Client: My target is TusB, a sulfurtransferase complex subunit from a candidate division WOR-3 bacterium. Its sequence is: MKTLWMFLHTPNTNNIKCIQRMVDNEDAVIFLQNGVYASKLNLEIKSPVFYLKEDVIARGVPVDEKQMIDYSDLVELVFKYNRVVTF

My starting binder is this nanobody: QVQLQESGGGLVQPGGSLRLSCAASGSISSIFLYGWYRQAPGKQRELVAAIFIFGVTVYADSVKGRFTISRDNAKNTVYLQMNSLKPEDTAVYYCTALLESSGYLYWGQGTQVTVSS

In silico complex, binder last:
Amino acid sequence: MKTLWMFLHTPNTNNIKCIQRMVDNEDAVIFLQNGVYASKLNLEIKSPVFYLKEDVIARGVPVDEKQMIDYSDLVELVFKYNRVVTF
Amino acid sequence: QVQLQESGGGLVQPGGSLRLSCAASGSISSIFLYGWYRQAPGKQRELVAAIFIFGVTVYADSVKGRFTISRDNAKNTVYLQMNSLKPEDTAVYYCTALLESSGYLYWGQGTQVTVSS
């Protein structure tokens, strides 16, 4: 089952451990809102990881440009996956 | 569980206007994202417009400047104002919703829009 893991809030250590264990290579992870502060953590996630560009810029966190997506891309991600899990 | 009910479809001449509505009912928490998708015969379903809870909108290039998406959170309803309609806008239009809580996208049953002389 393909899952989009969506973080709206700053992830804590338990959240990160949970997704590290549960994420499949067919899944994806997206950080937006305060969730983009995850860029400061050691994520070690085996799926693609994305950050919403507007929220990254607004908060001044370091994120590789290749991981940044816009709102149009986010809509496409939401439609692509079988389910969405939010934090 | 959420149910989505579209209304407002119909037959219209090129250059005309229609307004679609989609009312959400059931066990509704905050709706993070509404979307309008359409599917013409023999084609894949495609995004028309989407609106996030915080008001940001996304439009397909083919409808920019002609269609406007809006939402009324008090009524749990999303709208699509369609102006300057063209024959290529003919399709079944589907409403979708993603709740802020975890879950799948909810889909309506669709409403037919036909643009023909």
């Amino acid at each position: 089952m393909k899952t989009l893991w969506m973080f709206l809030h700053t992830p804590n250590t338990n959240n990160i451990k949970c997704i590290q264990r549960m994420v499949d290579n067919e899944d994806a992870v997206i950080f937006l809102q305060n969730g983009v502060y995850a860029s400061k953590l050691n994520l070690e996630i085996k799926s693609p990881v994305f950050y919403l560009k507007e929220d990254v810029i607004a908060r001044g966190v370091p994120v590789d440009e290749k991981q940044m997506i816009d709102y149009s891309d986010l809509v496409e991600l939401v439609f692509k996956y079988n389910r969405v899990v939010t934090f | 569980q959420v149910q989505l009910q579209e209304s407002g479809g119909g037959l219209v001449q090129p250059g005309g206007s229609l307004r679609l509505s989609c009312a959400a009912s059931g066990s509704i928490s905050s709706i993070f994202l509404y979307g309008w998708y359409r599917q013409a015969p023999g084609k894949q379903r495609e995004l028309v417009a989407a609106i996030f809870i915080f008001g940001v909108t996304v439009y397909a290039d083919s409808v920019k400047g002609r269609f406007t998406i809006s939402r009324d959170n008090a009524k749990n309803t999303v709208y699509l104002q369609m102006n300057s309609l063209k024959p290529e806008d003919t399709a079944v239009y589907y409403c979708t919703a993603l709740l802020e809580s975890s879950g799948y996208l909810y889909w309506g049953q669709g409403t037919q829009v036909t643009v023909s002389s």

What is the site like?

Consultant: It is largely hydrophobic, with target Tyr71, Val75, Val78 and Phe79 on a helix and Met6, Val84 and Thr86 on strands. From here on, residues are the binder's unless I call them the target's. Numbering is sequential along each chain, without an antibody scheme. Every structure and outcome is computed, and none is experimentally confirmed. The baseline is the best design so far.

Client: Could you check whether p.Phe52Glu gives the target a stronger partner than the starting baseline?

Consultant: No, a far weaker one is predicted. Phe52 in CDR2 lies against target Tyr71, Leu74 and Val75. Glutamate keeps only target Tyr71, adding a hydrogen bond, while Phe54 loses that ring. A charged group probably suits this oily patch poorly.

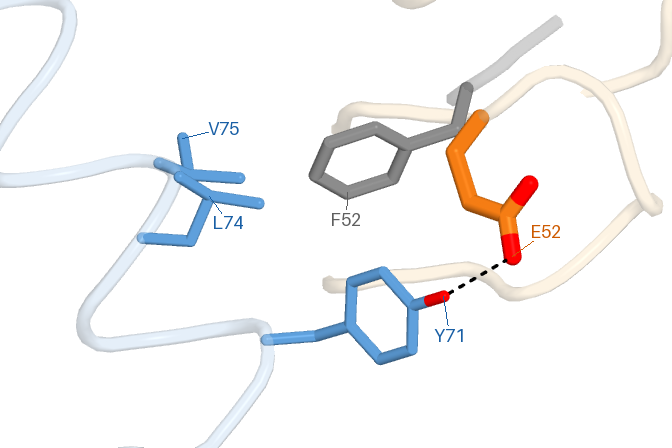
The mutation p.Phe52Glu, old side chain gray and new orange, with target Tyr71, Leu74 and Val75 in blue. Each close-up shows one of several predicted models, with close polar atoms joined by dashes; a bond that most other predictions lack is treated as absent in the text.

Client: Were the binder to carry p.Ser102Trp, how would it fare?

Consultant: Likely on par with the baseline, which stays. This CDR3 position trades a hydrogen bond to the backbone of target Thr86 for contact with target Val85, perhaps an even exchange.

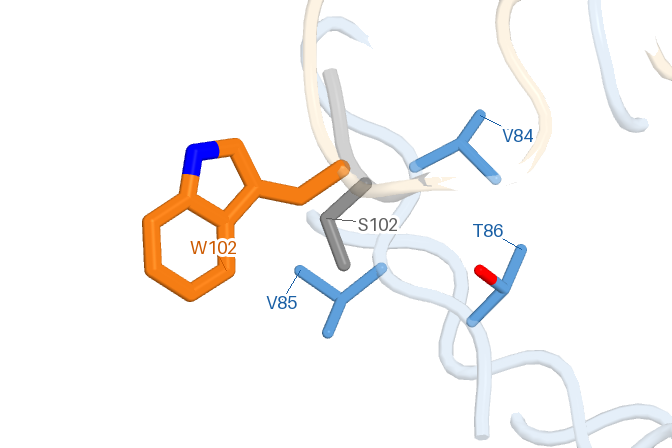
The mutation p.Ser102Trp with target Val84, Val85 and Thr86.

Client: I'm deciding whether to order p.Tyr104Ile + p.Leu105Val. Does it bind better or worse?

Consultant: Better, by prediction, so it becomes the baseline. In CDR3, Tyr104 rests on target Asn82 and Arg83, whereas isoleucine only grazes the former. Val105 gives up target Val78, keeps target Phe79 and meets target Asn82, adding a backbone hydrogen bond. Leu33 and Thr96 replace Trp107 on target Phe79, Leu47 reaches target Glu76, and Glu100 loses its bond to target Thr86. Neither mutation can be credited alone.

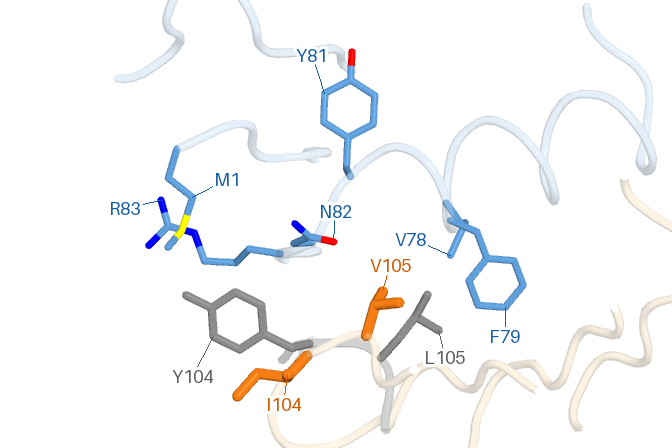
The mutations p.Tyr104Ile + p.Leu105Val with target Val78, Phe79, Asn82 and Arg83.

Client: Does p.Ser30Gly strengthen the binder's hold?

Consultant: No, predicted binding stays roughly where it is, so serine remains. Neither residue makes a lasting target contact from this CDR1 position.

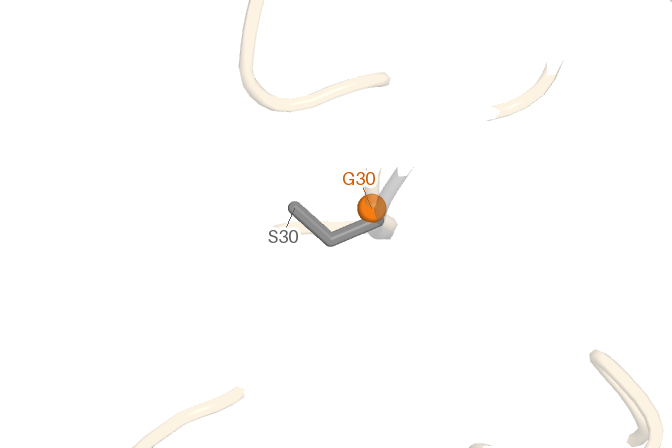
The mutation p.Ser30Gly, with no target residue near enough to draw.

Client: Could you check whether p.Gly103Asn makes a stronger partner?

Consultant: No, a weaker one is expected. Both residues form the same backbone hydrogen bond from CDR3 to target Val84, so the contacts don't explain the drop.

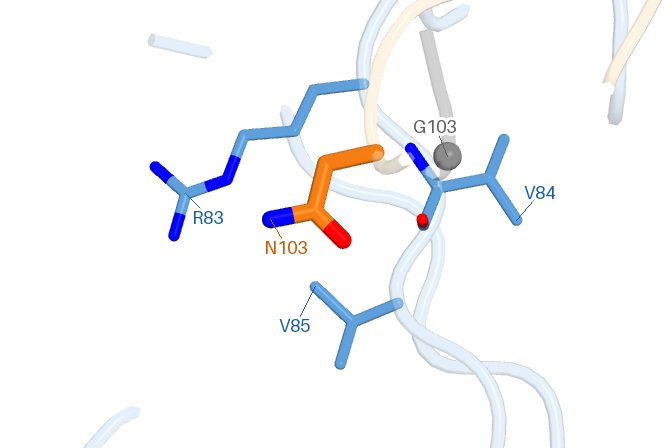
The mutation p.Gly103Asn with target Arg83, Val84 and Val85.

Client: How would a design carrying p.Leu98Thr fare?

Consultant: Likely worse than the baseline. Leu98 in CDR3 bridges target Val78 and Val84, while the shorter, more polar threonine reaches only the first. Gly103 also loses its backbone bond. New contacts from Phe54 and Trp107 apparently don't compensate.

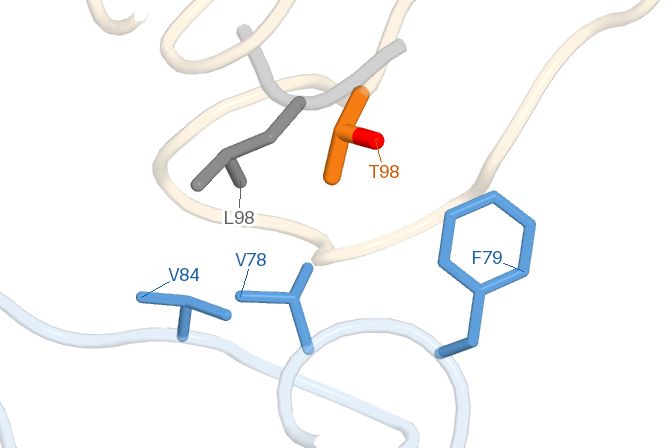
The mutation p.Leu98Thr with target Val78, Phe79 and Val84.

Client: If I order p.Gly103Arg, should I expect better or worse binding?

Consultant: Worse; predicted binding drops. The bond to target Val84 survives, but arginine brings its positive charge against target Arg83, and Val105 loses its backbone bond. Repulsion may contribute, though neutral asparagine's result suggests that losing glycine is itself costly.

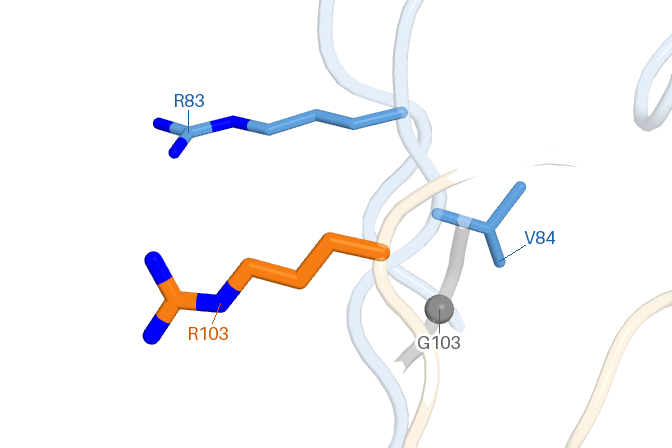
The mutation p.Gly103Arg with target Arg83 and Val84.

Client: Does p.Phe32Tyr tighten the grip on the target?

Consultant: No, modelled binding gets weaker. Phe32 in CDR1 sits against target Met6, whereas tyrosine only brushes target Met6, Leu8 and Leu32. Val105's backbone bond also goes. The added hydroxyl may be unwelcome among these nonpolar neighbours.

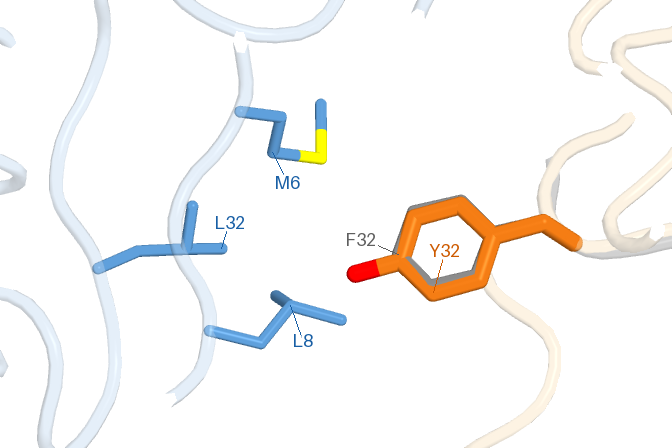
The mutation p.Phe32Tyr with target Met6, Leu8 and Leu32.

Client: Would p.Val105Glu give the target a stronger partner?

Consultant: No, a far weaker one, as computed. Glutamate still meets target Phe79 but loses both the contact and the backbone bond with target Asn82. Holding a charge beside that hydrophobic ring is probably expensive.

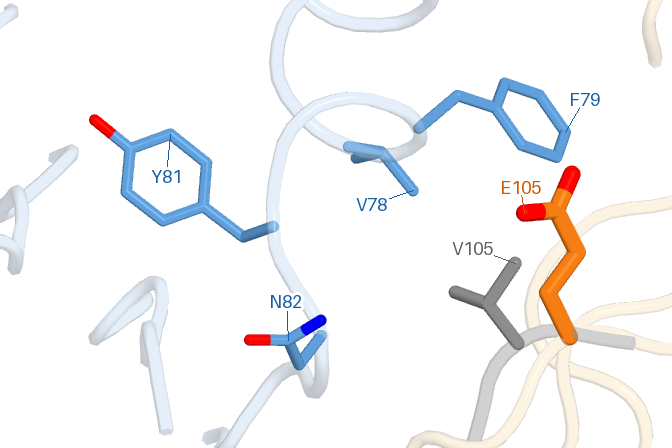
The mutation p.Val105Glu with target Val78, Phe79, Tyr81 and Asn82.

Client: Were the binder to carry p.Gly35Pro, how would it compare?

Consultant: Likely worse than the baseline. Proline turns a glancing CDR1 contact with target Phe79 into a full one, but Leu33 loses target Val78 and Phe79. The rigid ring may distort the nearby backbone.

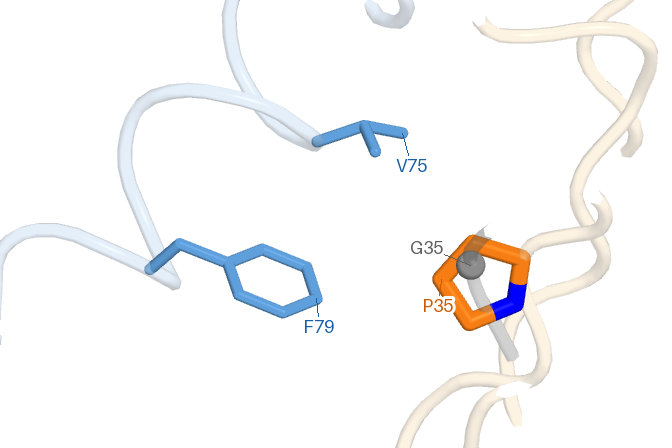
The mutation p.Gly35Pro with target Val75 and Phe79.

Client: I'm considering p.Phe52Arg + p.Val105Leu. Does it bind better or worse?

Consultant: Far worse, by prediction. Phe52 normally covers the target helix and Val105 meets target Phe79 and Asn82, but this design cannot be placed reliably, so its contacts are unknown. I suspect the arginine, since the starting binder accommodates Leu105, though neither mutation is isolated.

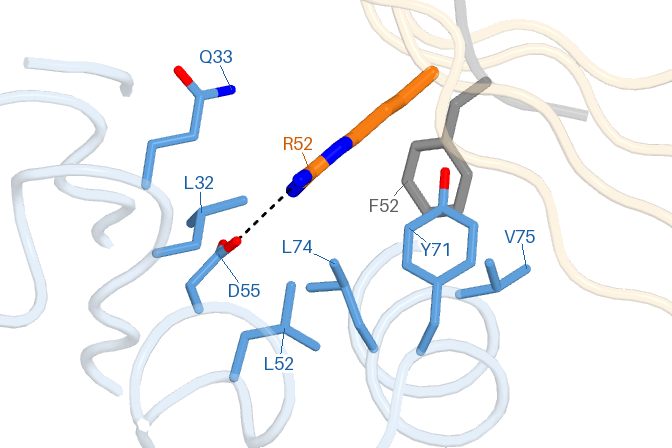
The mutation p.Phe52Arg with target residues including Tyr71, Leu74 and Val75.

Client: Does p.Glu100Leu strengthen the hold?

Consultant: Yes, it strengthens predicted binding and joins the baseline. Glu100 in CDR3 has no stable contact, while leucine lightly touches target Leu8, Val84 and Thr86. Val105's backbone bond and Leu47's contact with target Glu76 disappear. The contacts explain little, but removing a charge near a mostly nonpolar surface may help.

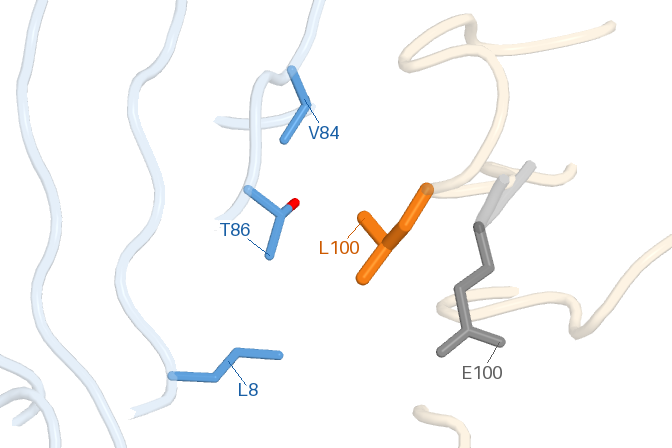
The mutation p.Glu100Leu with target Leu8, Val84 and Thr86.

Client: Could you check whether p.Leu98Gly makes a stronger partner than that baseline?

Consultant: No, a far weaker one is predicted. The bridge across target Val78 and Val84 vanishes, leaving a faint touch on target Phe79. Together with threonine's result, this suggests the position needs hydrophobic bulk.

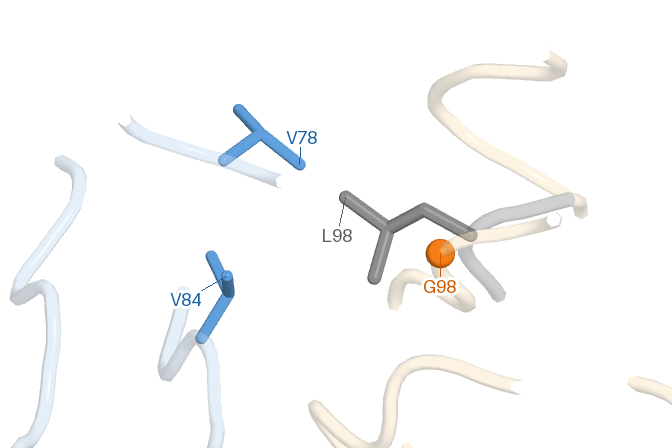
The mutation p.Leu98Gly with target Val78 and Val84.

Client: How would the binder fare with p.Gly103Lys?

Consultant: Likely worse than the baseline. Lysine keeps the bond to target Val84 and adds contacts with target Arg83 and Val85. Since asparagine, arginine and lysine all fall short with that bond intact, the loop may need a backbone shape that glycine adopts most easily.

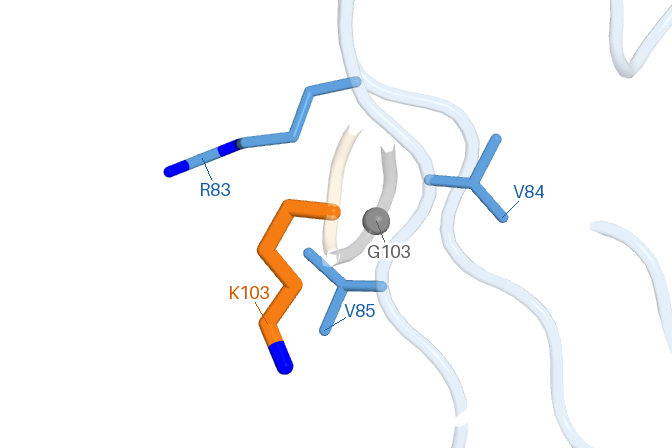
The mutation p.Gly103Lys with target Arg83, Val84 and Val85.

Client: Before I order p.Leu100Ser + p.Val105Phe, does it bind better or worse?

Consultant: Worse; computed binding drops. Serine retains only leucine's light touch on target Thr86. Phe105 keeps target Phe79 and adds target Val78, which Leu33 and Leu98 both lose. The large ring may crowd them out, but either mutation could be responsible.

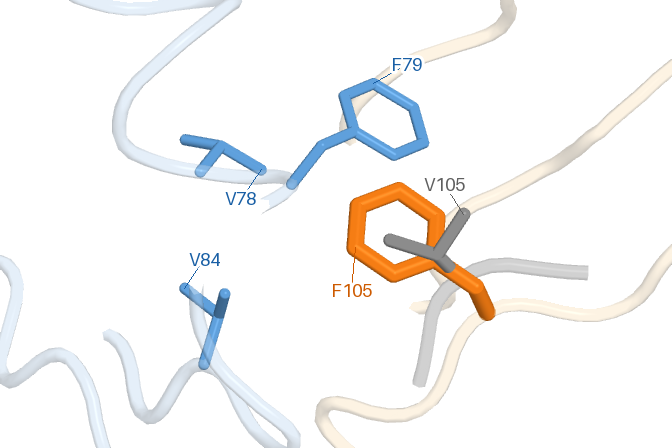
The mutation p.Val105Phe with target Val78, Phe79 and Val84.

Client: Does p.Phe52Ser strengthen binding?

Consultant: No, it is predicted to get far weaker. Like glutamate, serine hydrogen-bonds to target Tyr71 but abandons target Leu74 and Val75, and Val58 loses the latter too. Serine is neutral, so the shared problem is probably lost hydrophobic coverage.

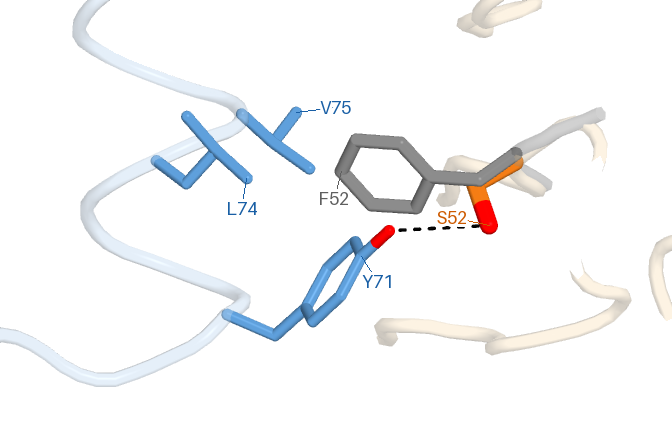
The mutation p.Phe52Ser with target Tyr71, Leu74 and Val75.

Client: Could you check whether p.Val58Tyr gives the target a stronger partner?

Consultant: No, a far weaker one is expected. Val58 in CDR2 nestles against target Tyr71, Ser72 and Val75, and tyrosine keeps only the serine. It seems too large for that space.

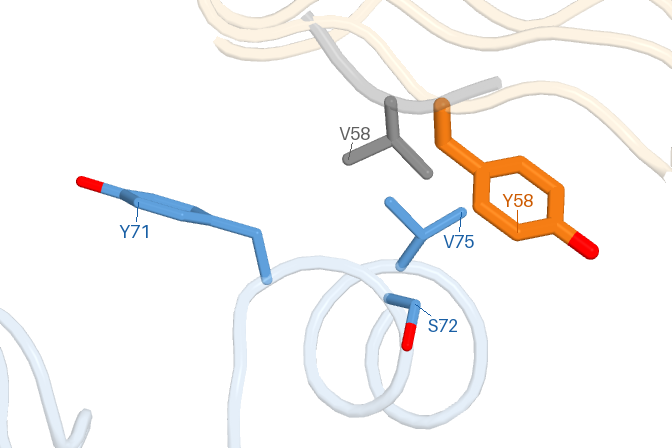
The mutation p.Val58Tyr with target Tyr71, Ser72 and Val75.

Client: Were the design to carry p.Val56Tyr, how would it do?

Consultant: Likely worse than the baseline. Either residue at this CDR2 position leans on target Tyr71, and Leu47 regains target Glu76, so the contacts leave the decline unexplained.

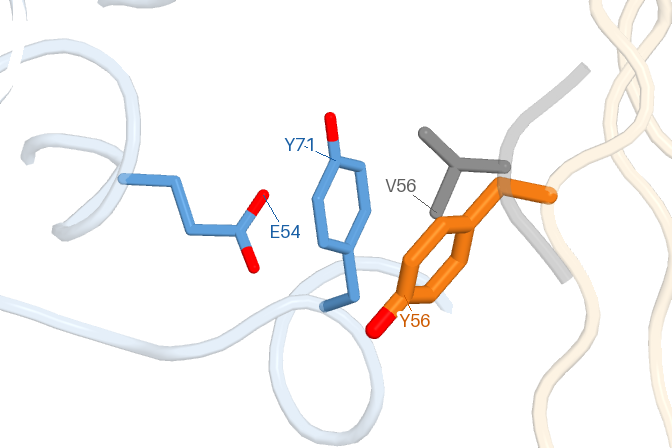
The mutation p.Val56Tyr with target Glu54 and Tyr71.

Client: I'm weighing an order for p.Phe54Asn. Does it bind better or worse?

Consultant: Better; predicted binding improves, and the mutation is kept. In CDR2, phenylalanine's nonpolar contact with target Tyr71 gives way to a hydrogen bond. With Phe52, Val56 and Val58 already covering that ring, a small amide may be a better match for its polar hydroxyl.

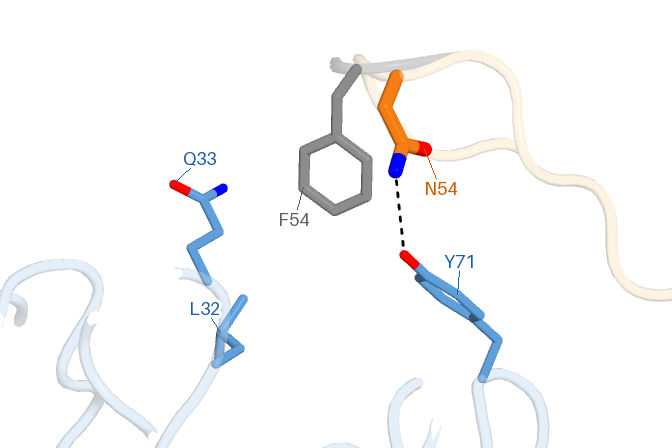
The mutation p.Phe54Asn with target Leu32, Gln33 and Tyr71.

Client: Which design is best overall?

Consultant: The one carrying p.Phe54Asn + p.Glu100Leu + p.Tyr104Ile + p.Leu105Val. It is predicted to bind far better than the start, with a confidently modelled interface. Its sequence is: QVQLQESGGGLVQPGGSLRLSCAASGSISSIFLYGWYRQAPGKQRELVAAIFINGVTVYADSVKGRFTISRDNAKNTVYLQMNSLKPEDTAVYYCTALLLSSGIVYWGQGTQVTVSS

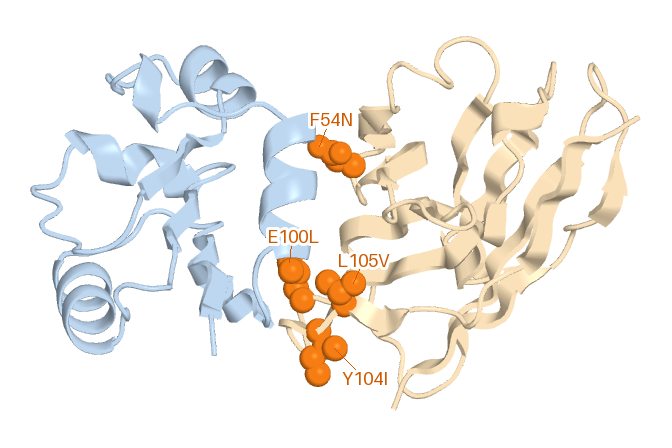
The whole final complex, target pale blue and binder pale orange, with side chains that differ from the start as orange spheres.

Client: What does this target want from a binder?

Consultant: The predictions favor closely fitted hydrophobic side chains along the target helix: an aromatic Phe52 over target Tyr71, Leu74 and Val75, compact valines at 56 and 58, and Leu98 spanning target Val78 and Val84. They also favor Val105 at target Phe79, as a pair with Ile104.

On the target's strands, they prefer nonpolar Phe32 and Leu100, both against target Met6 in the final design, and glycine at 103, bonded through its backbone to target Val84. A small polar side chain suits position 54, bonding to target Tyr71, while 30 and 102 tolerate the changes tried.

They argue against polar replacements at 52, shrinking 98, a negative charge at 100 or 105, tyrosine at 32, 56 or 58, proline at 35, and a side chain at 103. Above all, they favor keeping the hydrophobic core intact, even when a replacement offers a new hydrogen bond.